Interviewer: What is the target?

Designer: A type II secretion system protein from an unclassified Roseateles bacterium, possibly just one domain of it. The site is mostly loop, with a hydrophobic stretch flanked by aspartates and arginines.

Interviewer: The target sequence is: MLGLLALLGFGLSMAGPAWRDQVQRERETEWLRIGTLYAQALDSYVQSAPGSMTQPPAQLDDLLLDTRFIGVRRHLRQTYTDPLQPTLPWQLLRDEEGRIVGVFSSFEATPFLTQPPAGSRVQWRPQGSGYSRWAFVVAALPTNPSASIR

The starting design, an 88-residue minibinder with three helices, is: SVEELKNIMLKVFDEYTPKRLDKLEKELKEDEKEGKLSKKQVKSLLKKAKKQYKKKKKAMKSAFKNGNFTKEELKAILEEQKEELESV

Predicted complex (target, then binder):
Amino acid sequence: MLGLLALLGFGLSMAGPAWRDQVQRERETEWLRIGTLYAQALDSYVQSAPGSMTQPPAQLDDLLLDTRFIGVRRHLRQTYTDPLQPTLPWQLLRDEEGRIVGVFSSFEATPFLTQPPAGSRVQWRPQGSGYSRWAFVVAALPTNPSASIR
Amino acid sequence: SVEELKNIMLKVFDEYTPKRLDKLEKELKEDEKEGKLSKKQVKSLLKKAKKQYKKKKKAMKSAFKNGNFTKEELKAILEEQKEELESV
């Protein structure tokens, strides 16, 4: 009995830091997934604008039900909290008019992320700290192809 | 004619909006069943959609009364309206 308890206690001691890193890695994976969903929903909202007026939404609820169309549209099926801080909301990037152009986490821990993974929408920012330096932003409108011939 | 196109646009709106609201309600209730939305959110979103359809009909009637539309303009708008109302 005592030898088994000592072995379990020793093993739990050694697993503590690895456990925190594993939890953070799993949450970072979800952060990449959910953040990318928000960036894609923002793209859908901007690119779907009626007529030629393309503006980002004023509030996140406009992604749940976009009333700009006769038929109303949905760009997102639910809201999500910050996966790195599950009890907290995502932070919002806004343009000069107050329109939402992106989302980011306020989690101060050092990210495991060092570069944007393939298929993610995460972009590095010169401002912030920890995860707030990494944001998921609406894609820029396509540039004029004749001005940027490959 | 211009007046006939205006009447068709209102008729299309009235025919399809109940169908669109039924589809939306089913989708919102499925999202609630899956835990994606609360009952309060479903009720609020559906109420918002109904209010917006009423507002859009009123705005369309006002635009028809106060605006000068060509036949070509109304025809283009009607096609866009049909595509939007039929798409989902």

How are mutations judged?

Designer: Structures and outcomes are all computed, with each effect inferred from how a model rates the predicted interface. Each step modifies the incumbent, the best design so far, and is compared with it. Mutated residues are always the binder's.

Interviewer: What comes of serine in place of Asp14, alanine in place of Gln52 and methionine in place of Lys82?

Designer: The set is predicted to be helpful and becomes the incumbent. Only position 52, in the second helix, touches the target, and alanine still rests against its Thr67. The binder's Tyr16 now meets target Ile70, while its Glu84 loses a salt bridge to target Arg73. No single mutation can take the credit.

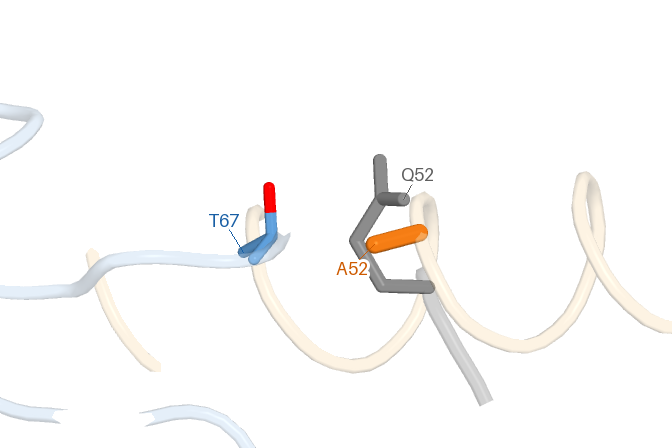
Alanine in place of Gln52 near target Thr67, with the old side chain gray, the new one orange and the target blue. These views use one predicted model apiece and draw its polar contacts as dashes; the discussion ignores those that don't recur across predictions.

Interviewer: And tyrosine in place of Asp31, leucine in place of Lys48, and glutamine in place of both Ser87 and Val88?

Designer: These are predicted to be very harmful, leaving no reliable pose. In the incumbent, Asp31 on the first helix pairs with target Arg74 and Arg77, and Lys48 on the second with target Asp62. Losing those charges is a plausible cause, though Ser87 and Val88 also touch the target.

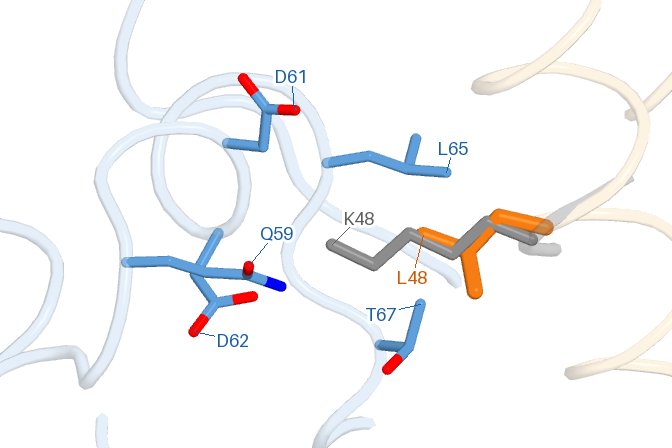
Leucine in place of Lys48, with target Asp62, Leu65 and Thr67.

Interviewer: Next come phenylalanine in place of Tyr53, glutamate in place of Ser62, methionine in place of Phe69 and isoleucine in place of Gln81.

Designer: The combination is predicted to be helpful, giving a new incumbent. Without tyrosine's hydroxyl, position 53 loses its hydrogen bond to the backbone of target Ile70 but stays against Val72. Ile81, on the third helix, keeps glutamine's contact with Ile70, and the other two make no lasting contact. Nonpolar side chains may suit this greasy patch, but none is tested alone.

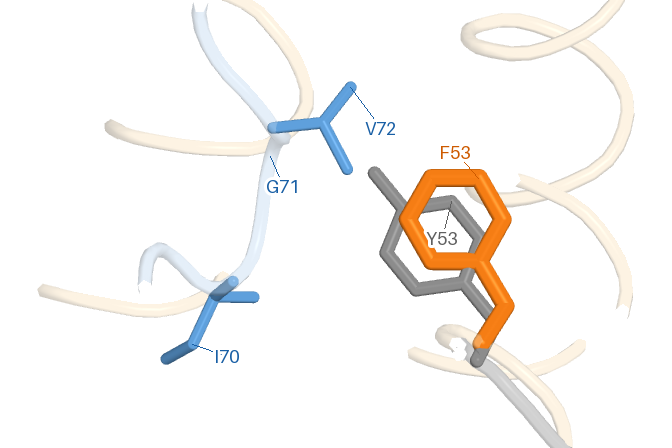
Phenylalanine in place of Tyr53, with target Ile70, Gly71 and Val72.

Interviewer: What about histidine in place of Glu27, phenylalanine in place of Leu37, aspartate in place of Glu80 and phenylalanine in place of Glu84?

Designer: Together they are predicted to be severely harmful, and the model cannot place the binder with confidence. Glu27 and Glu84 normally pair with target Arg77 and Arg73, so removing those acids may matter. Glu80 also leans on target Ile70, which further blurs the blame.

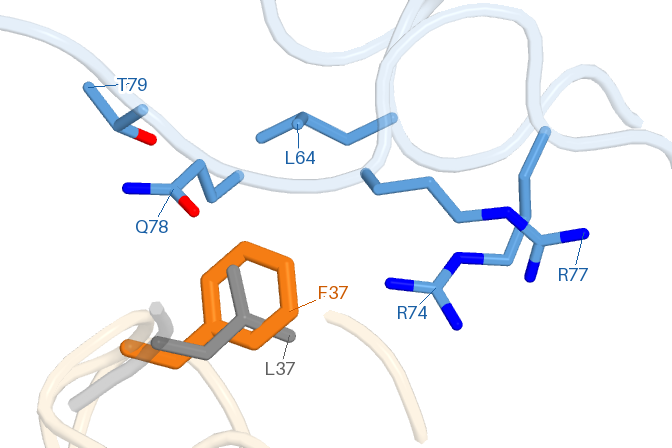
Phenylalanine in place of Leu37, with target Arg74, Arg77 and Gln78.

Interviewer: Tyrosine in place of Lys57?

Designer: That is predicted to be harmless, with no real gain, so the incumbent stays. Neither side chain holds a contact with the target from this spot on the second helix.

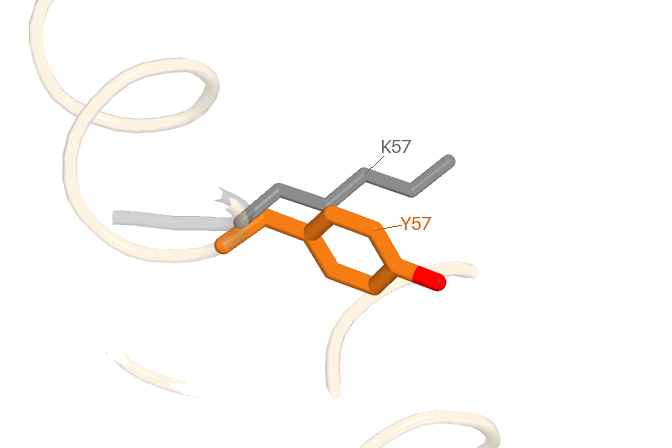
Tyrosine in place of Lys57, with no target residue close enough to draw.

Interviewer: How does arginine in place of Lys51 fare?

Designer: It too is predicted to be harmless, and is not kept. The positive charge remains, and neither residue engages the target.

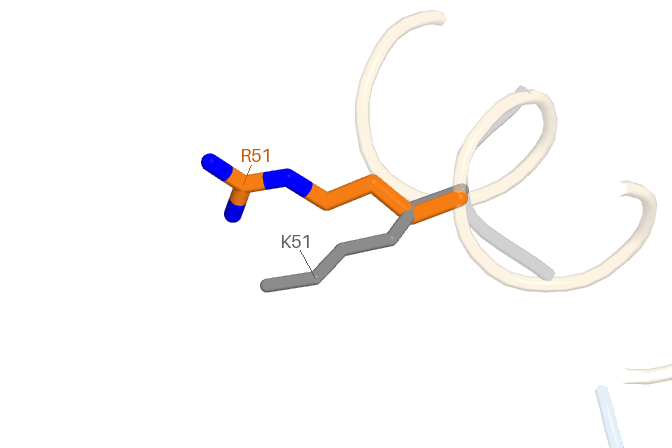
Arginine in place of Lys51, with no target residue near enough to show.

Interviewer: Take tyrosine in place of Leu28, proline in place of Lys36, phenylalanine in place of Leu37 and lysine in place of Ala49.

Designer: This step is predicted to be very harmful, with no trustworthy pose. In the incumbent, Leu28 lies against target Arg74, the loop residue Lys36 against Gln78, and Ala49 grazes Leu65. Bigger side chains could crowd the interface, or proline could distort the loop.

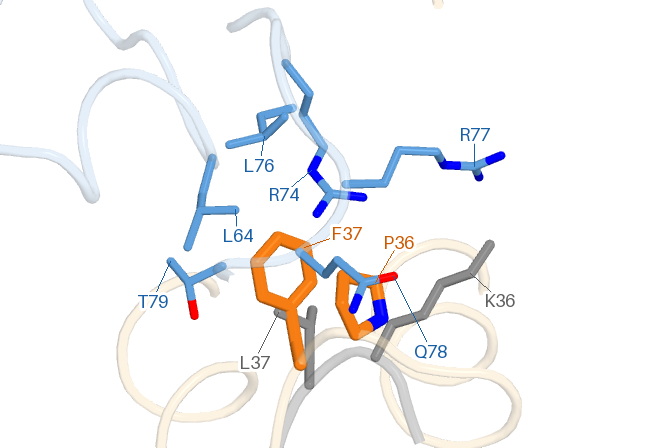
Phenylalanine in place of Leu37 and proline in place of Lys36, laid onto the earlier pose near target Arg74, Arg77 and Gln78.

Interviewer: And phenylalanine in place of Leu24, valine in place of both Asp31 and Leu37, and methionine in place of Gln41?

Designer: Again the result is predicted to be severely harmful, and the pose becomes uncertain. Valine cannot form Asp31's salt bridges, methionine is a poor substitute for Gln41's hydrogen bond to target Thr79, and a ring may not fit where Leu24 meets target Leu65. Any could contribute.

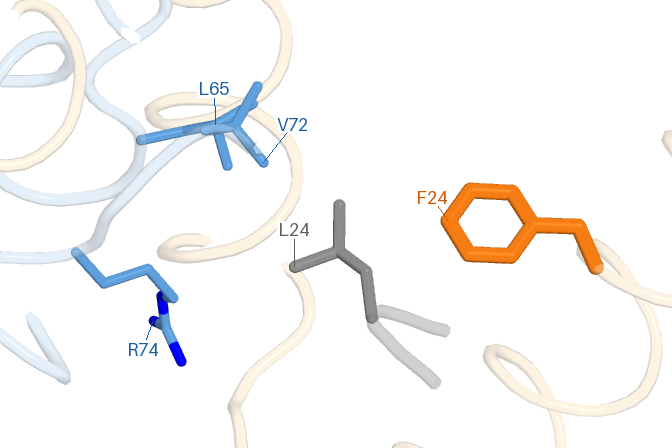
Phenylalanine in place of Leu24, overlaid on the earlier pose with target Leu65, Val72 and Arg74.

Interviewer: What does arginine in place of Glu27 do?

Designer: On its own it is predicted to be harmful. The salt bridge from the first helix to target Arg77 disappears, and the new arginine finds no partner. A positive charge probably sits badly beside the target's arginines.

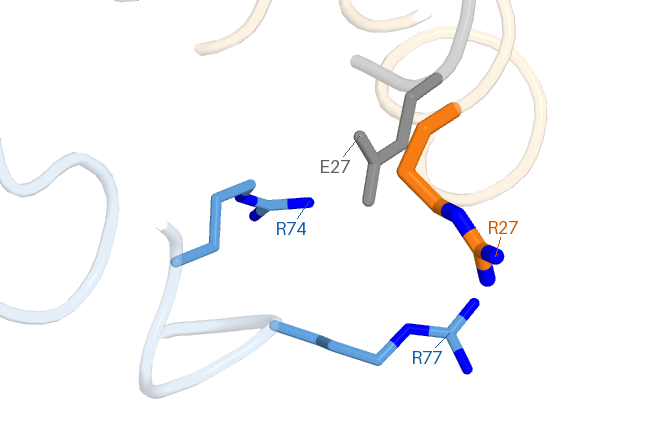
Arginine in place of Glu27, with target Arg74 and Arg77.

Interviewer: Suppose we put leucine in place of Tyr16, glutamine in place of Arg20, arginine in place of Lys51 and tyrosine in place of Lys57.

Designer: The group is predicted to be harmless but no better, so the incumbent stands. Arg20's hydrogen bonds to the backbone of target Gly71 and Val72 vanish, while the binder's Lys56 gains bonds to the backbone of Ile70 and Gly71. That may compensate.

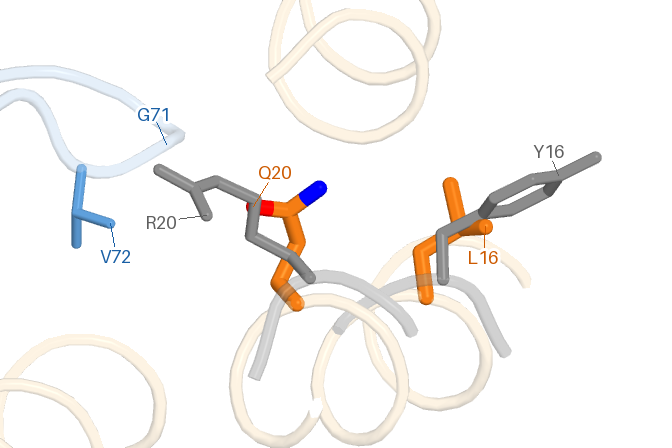
Glutamine in place of Arg20 and leucine in place of Tyr16, with target Gly71 and Val72.

Interviewer: Then isoleucine in place of Phe13, leucine in place of Lys36, and proline in place of both Asp31 and Lys56?

Designer: They are predicted to be very harmful, and no convincing complex emerges. Both prolines fall in helices, which proline tends to disrupt. They also remove Asp31's salt bridges and Lys56's hydrogen bonds to the target loop, so fold and contacts may both suffer.

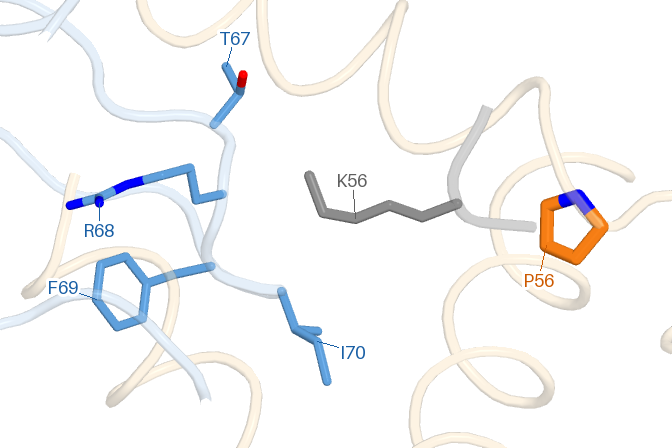
Proline in place of Lys56, laid onto the earlier pose with target Thr67, Phe69 and Ile70.

Interviewer: What about just tryptophan in place of Asp31?

Designer: That alone is predicted to be severely harmful, enough to lose a dependable pose. A small acid paired with target Arg74 and Arg77 becomes a large neutral ring. This step cannot separate lost charge from added bulk.

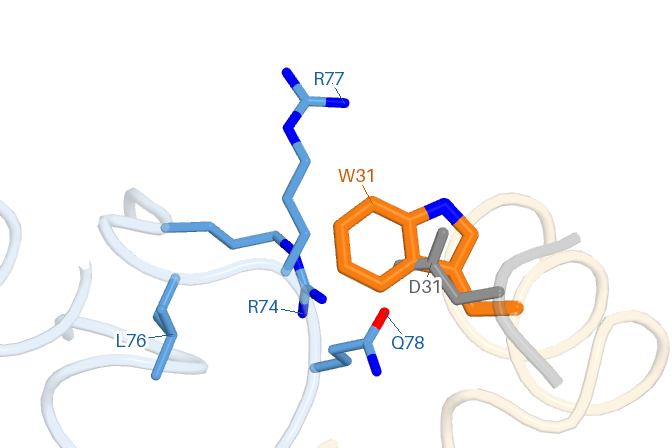
Tryptophan in place of Asp31, with target Arg74 and Arg77.

Interviewer: Histidine in place of Phe13?

Designer: This mutation is predicted to be harmful. Phenylalanine on the first helix presses against target Ile70, and histidine loses that contact. Its smaller, more polar ring seems a poorer partner for isoleucine, even though the binder's Tyr16 now touches Ile70.

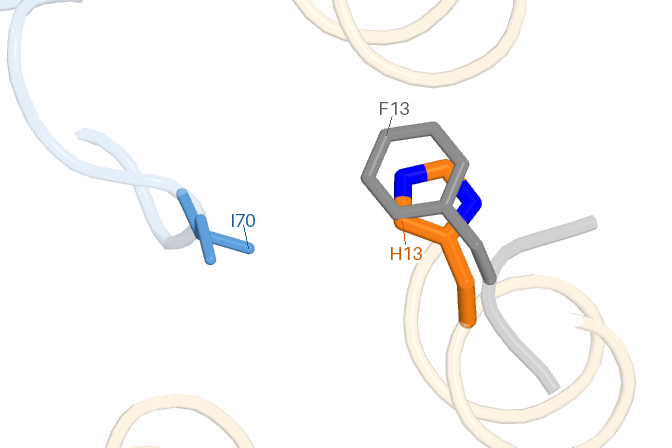
Histidine in place of Phe13, with target Ile70.

Interviewer: And asparagine in place of Lys56?

Designer: It is predicted to be harmful as well. Lysine hydrogen-bonds to the backbone of target Thr67 and Phe69. Asparagine bonds to Phe69 and Ile70 but misses Thr67. Lysine's length and charge may better suit the loop's carbonyl oxygens.

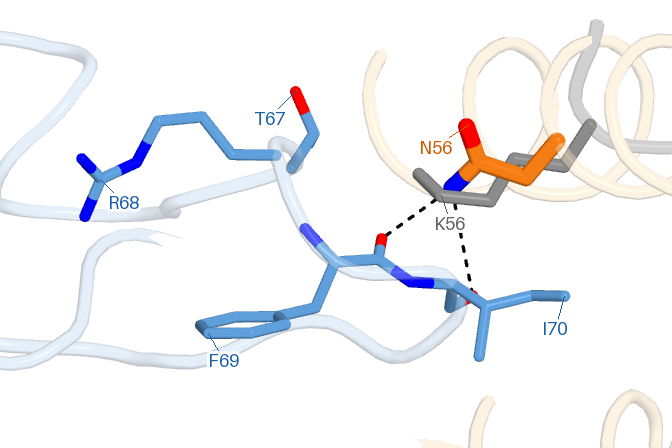
Asparagine in place of Lys56, with target Thr67, Phe69 and Ile70.

Interviewer: How about glutamine in place of Asp31, proline in place of Leu45 and tyrosine in place of Ile81?

Designer: The trio is predicted to be very harmful, with the binder's placement left unresolved. Besides neutralizing Asp31, it puts proline into the second helix where Leu45 meets target Leu64, and adds bulk beside target Ile70. Their shares are unknown.

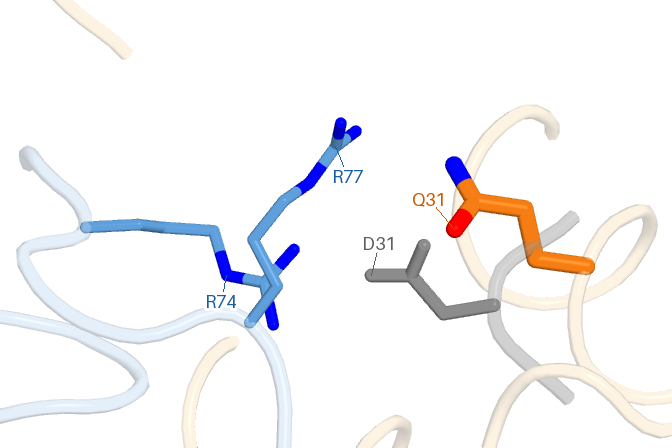
Glutamine in place of Asp31, overlaid on the earlier pose with target Arg74 and Arg77.

Interviewer: Consider leucine in place of Tyr16, serine in place of Thr17, phenylalanine in place of Leu28 and alanine in place of Asn68.

Designer: These are predicted to be harmful. Phe28 lies against target Arg74 as leucine does, and the other positions have no lasting target contact before or after. The contacts don't explain the decline.

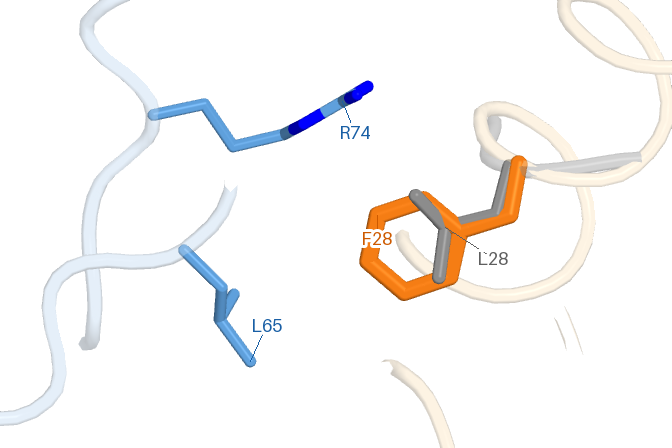
Phenylalanine in place of Leu28, with target Leu65 and Arg74.

Interviewer: What happens with leucine in place of Ile77?

Designer: The swap is predicted to be helpful, and this becomes the incumbent. From the third helix, leucine reaches target Ile70, which isoleucine does not steadily touch. The binder's Lys56 also gains hydrogen bonds to the backbone of Ile70 and Gly71. Branching farther from the main chain may give leucine the better fit.

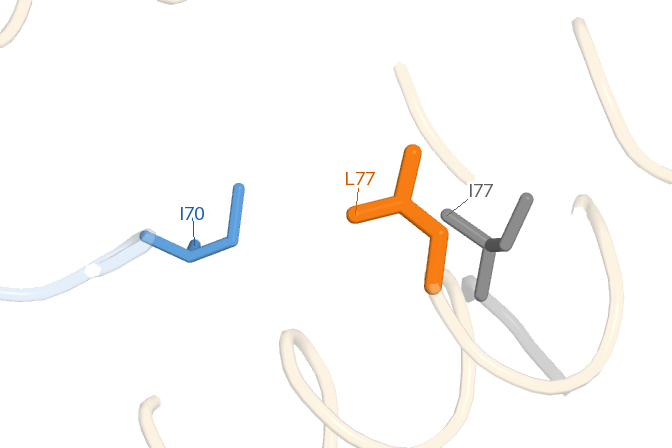
Leucine in place of Ile77, with target Ile70.

Interviewer: And asparagine in place of Asp31?

Designer: It is predicted to be harmful. Salt bridges to target Arg74 and Arg77 give way to a hydrogen bond with Arg74, although the binder's Glu27 now pairs with that arginine. Since asparagine is nearly aspartate's size, the charge itself appears to matter. Tryptophan's larger penalty suggests size does too.

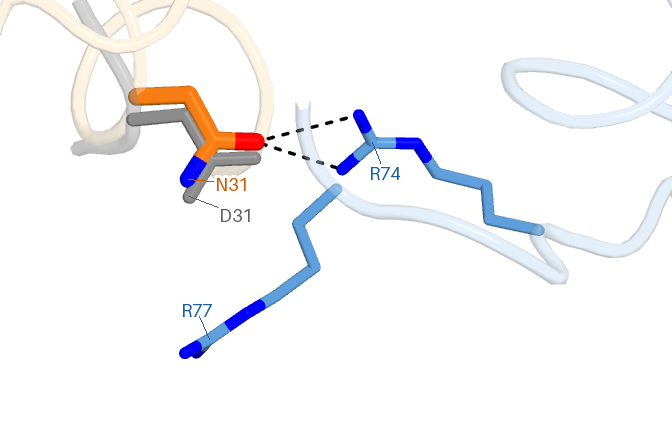
Asparagine in place of Asp31, with target Arg74 and Arg77.

Interviewer: Which design comes out best?

Designer: The one carrying Ser14, Ala52, Phe53, Glu62, Met69, Leu77, Ile81 and Met82. Its predicted interface is confident and far better than the starting one. Its sequence is: SVEELKNIMLKVFSEYTPKRLDKLEKELKEDEKEGKLSKKQVKSLLKKAKKAFKKKKKAMKEAFKNGNMTKEELKALLEEIMEELESV

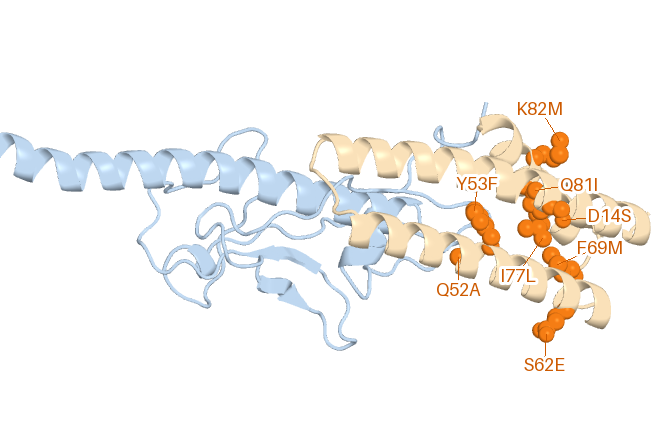
The final complex, with the target pale blue, the binder pale orange and side chains that differ from the start as orange spheres.

Interviewer: So what does this target want from a binder?

Designer: The predictions favor nonpolar side chains around target Ile70, with single mutations supporting Phe13 and Leu77, and Ile81 joining them. The binder's Phe53 covers target Val72, while its Leu24 and Leu45 meet target Leu65 and Leu64. The target's Arg74 and Arg77 call for a small acid at binder position 31. The binder's Lys56 suits the loop backbone, and its Lys48 complements target Asp62, though that lysine is never changed alone.

The predictions argue against neutral or bulky residues at binder position 31, a positive charge at 27, a polar ring at 13 and a shorter, uncharged side chain at 56. Prolines in helices look risky too, though they appear only alongside other mutations.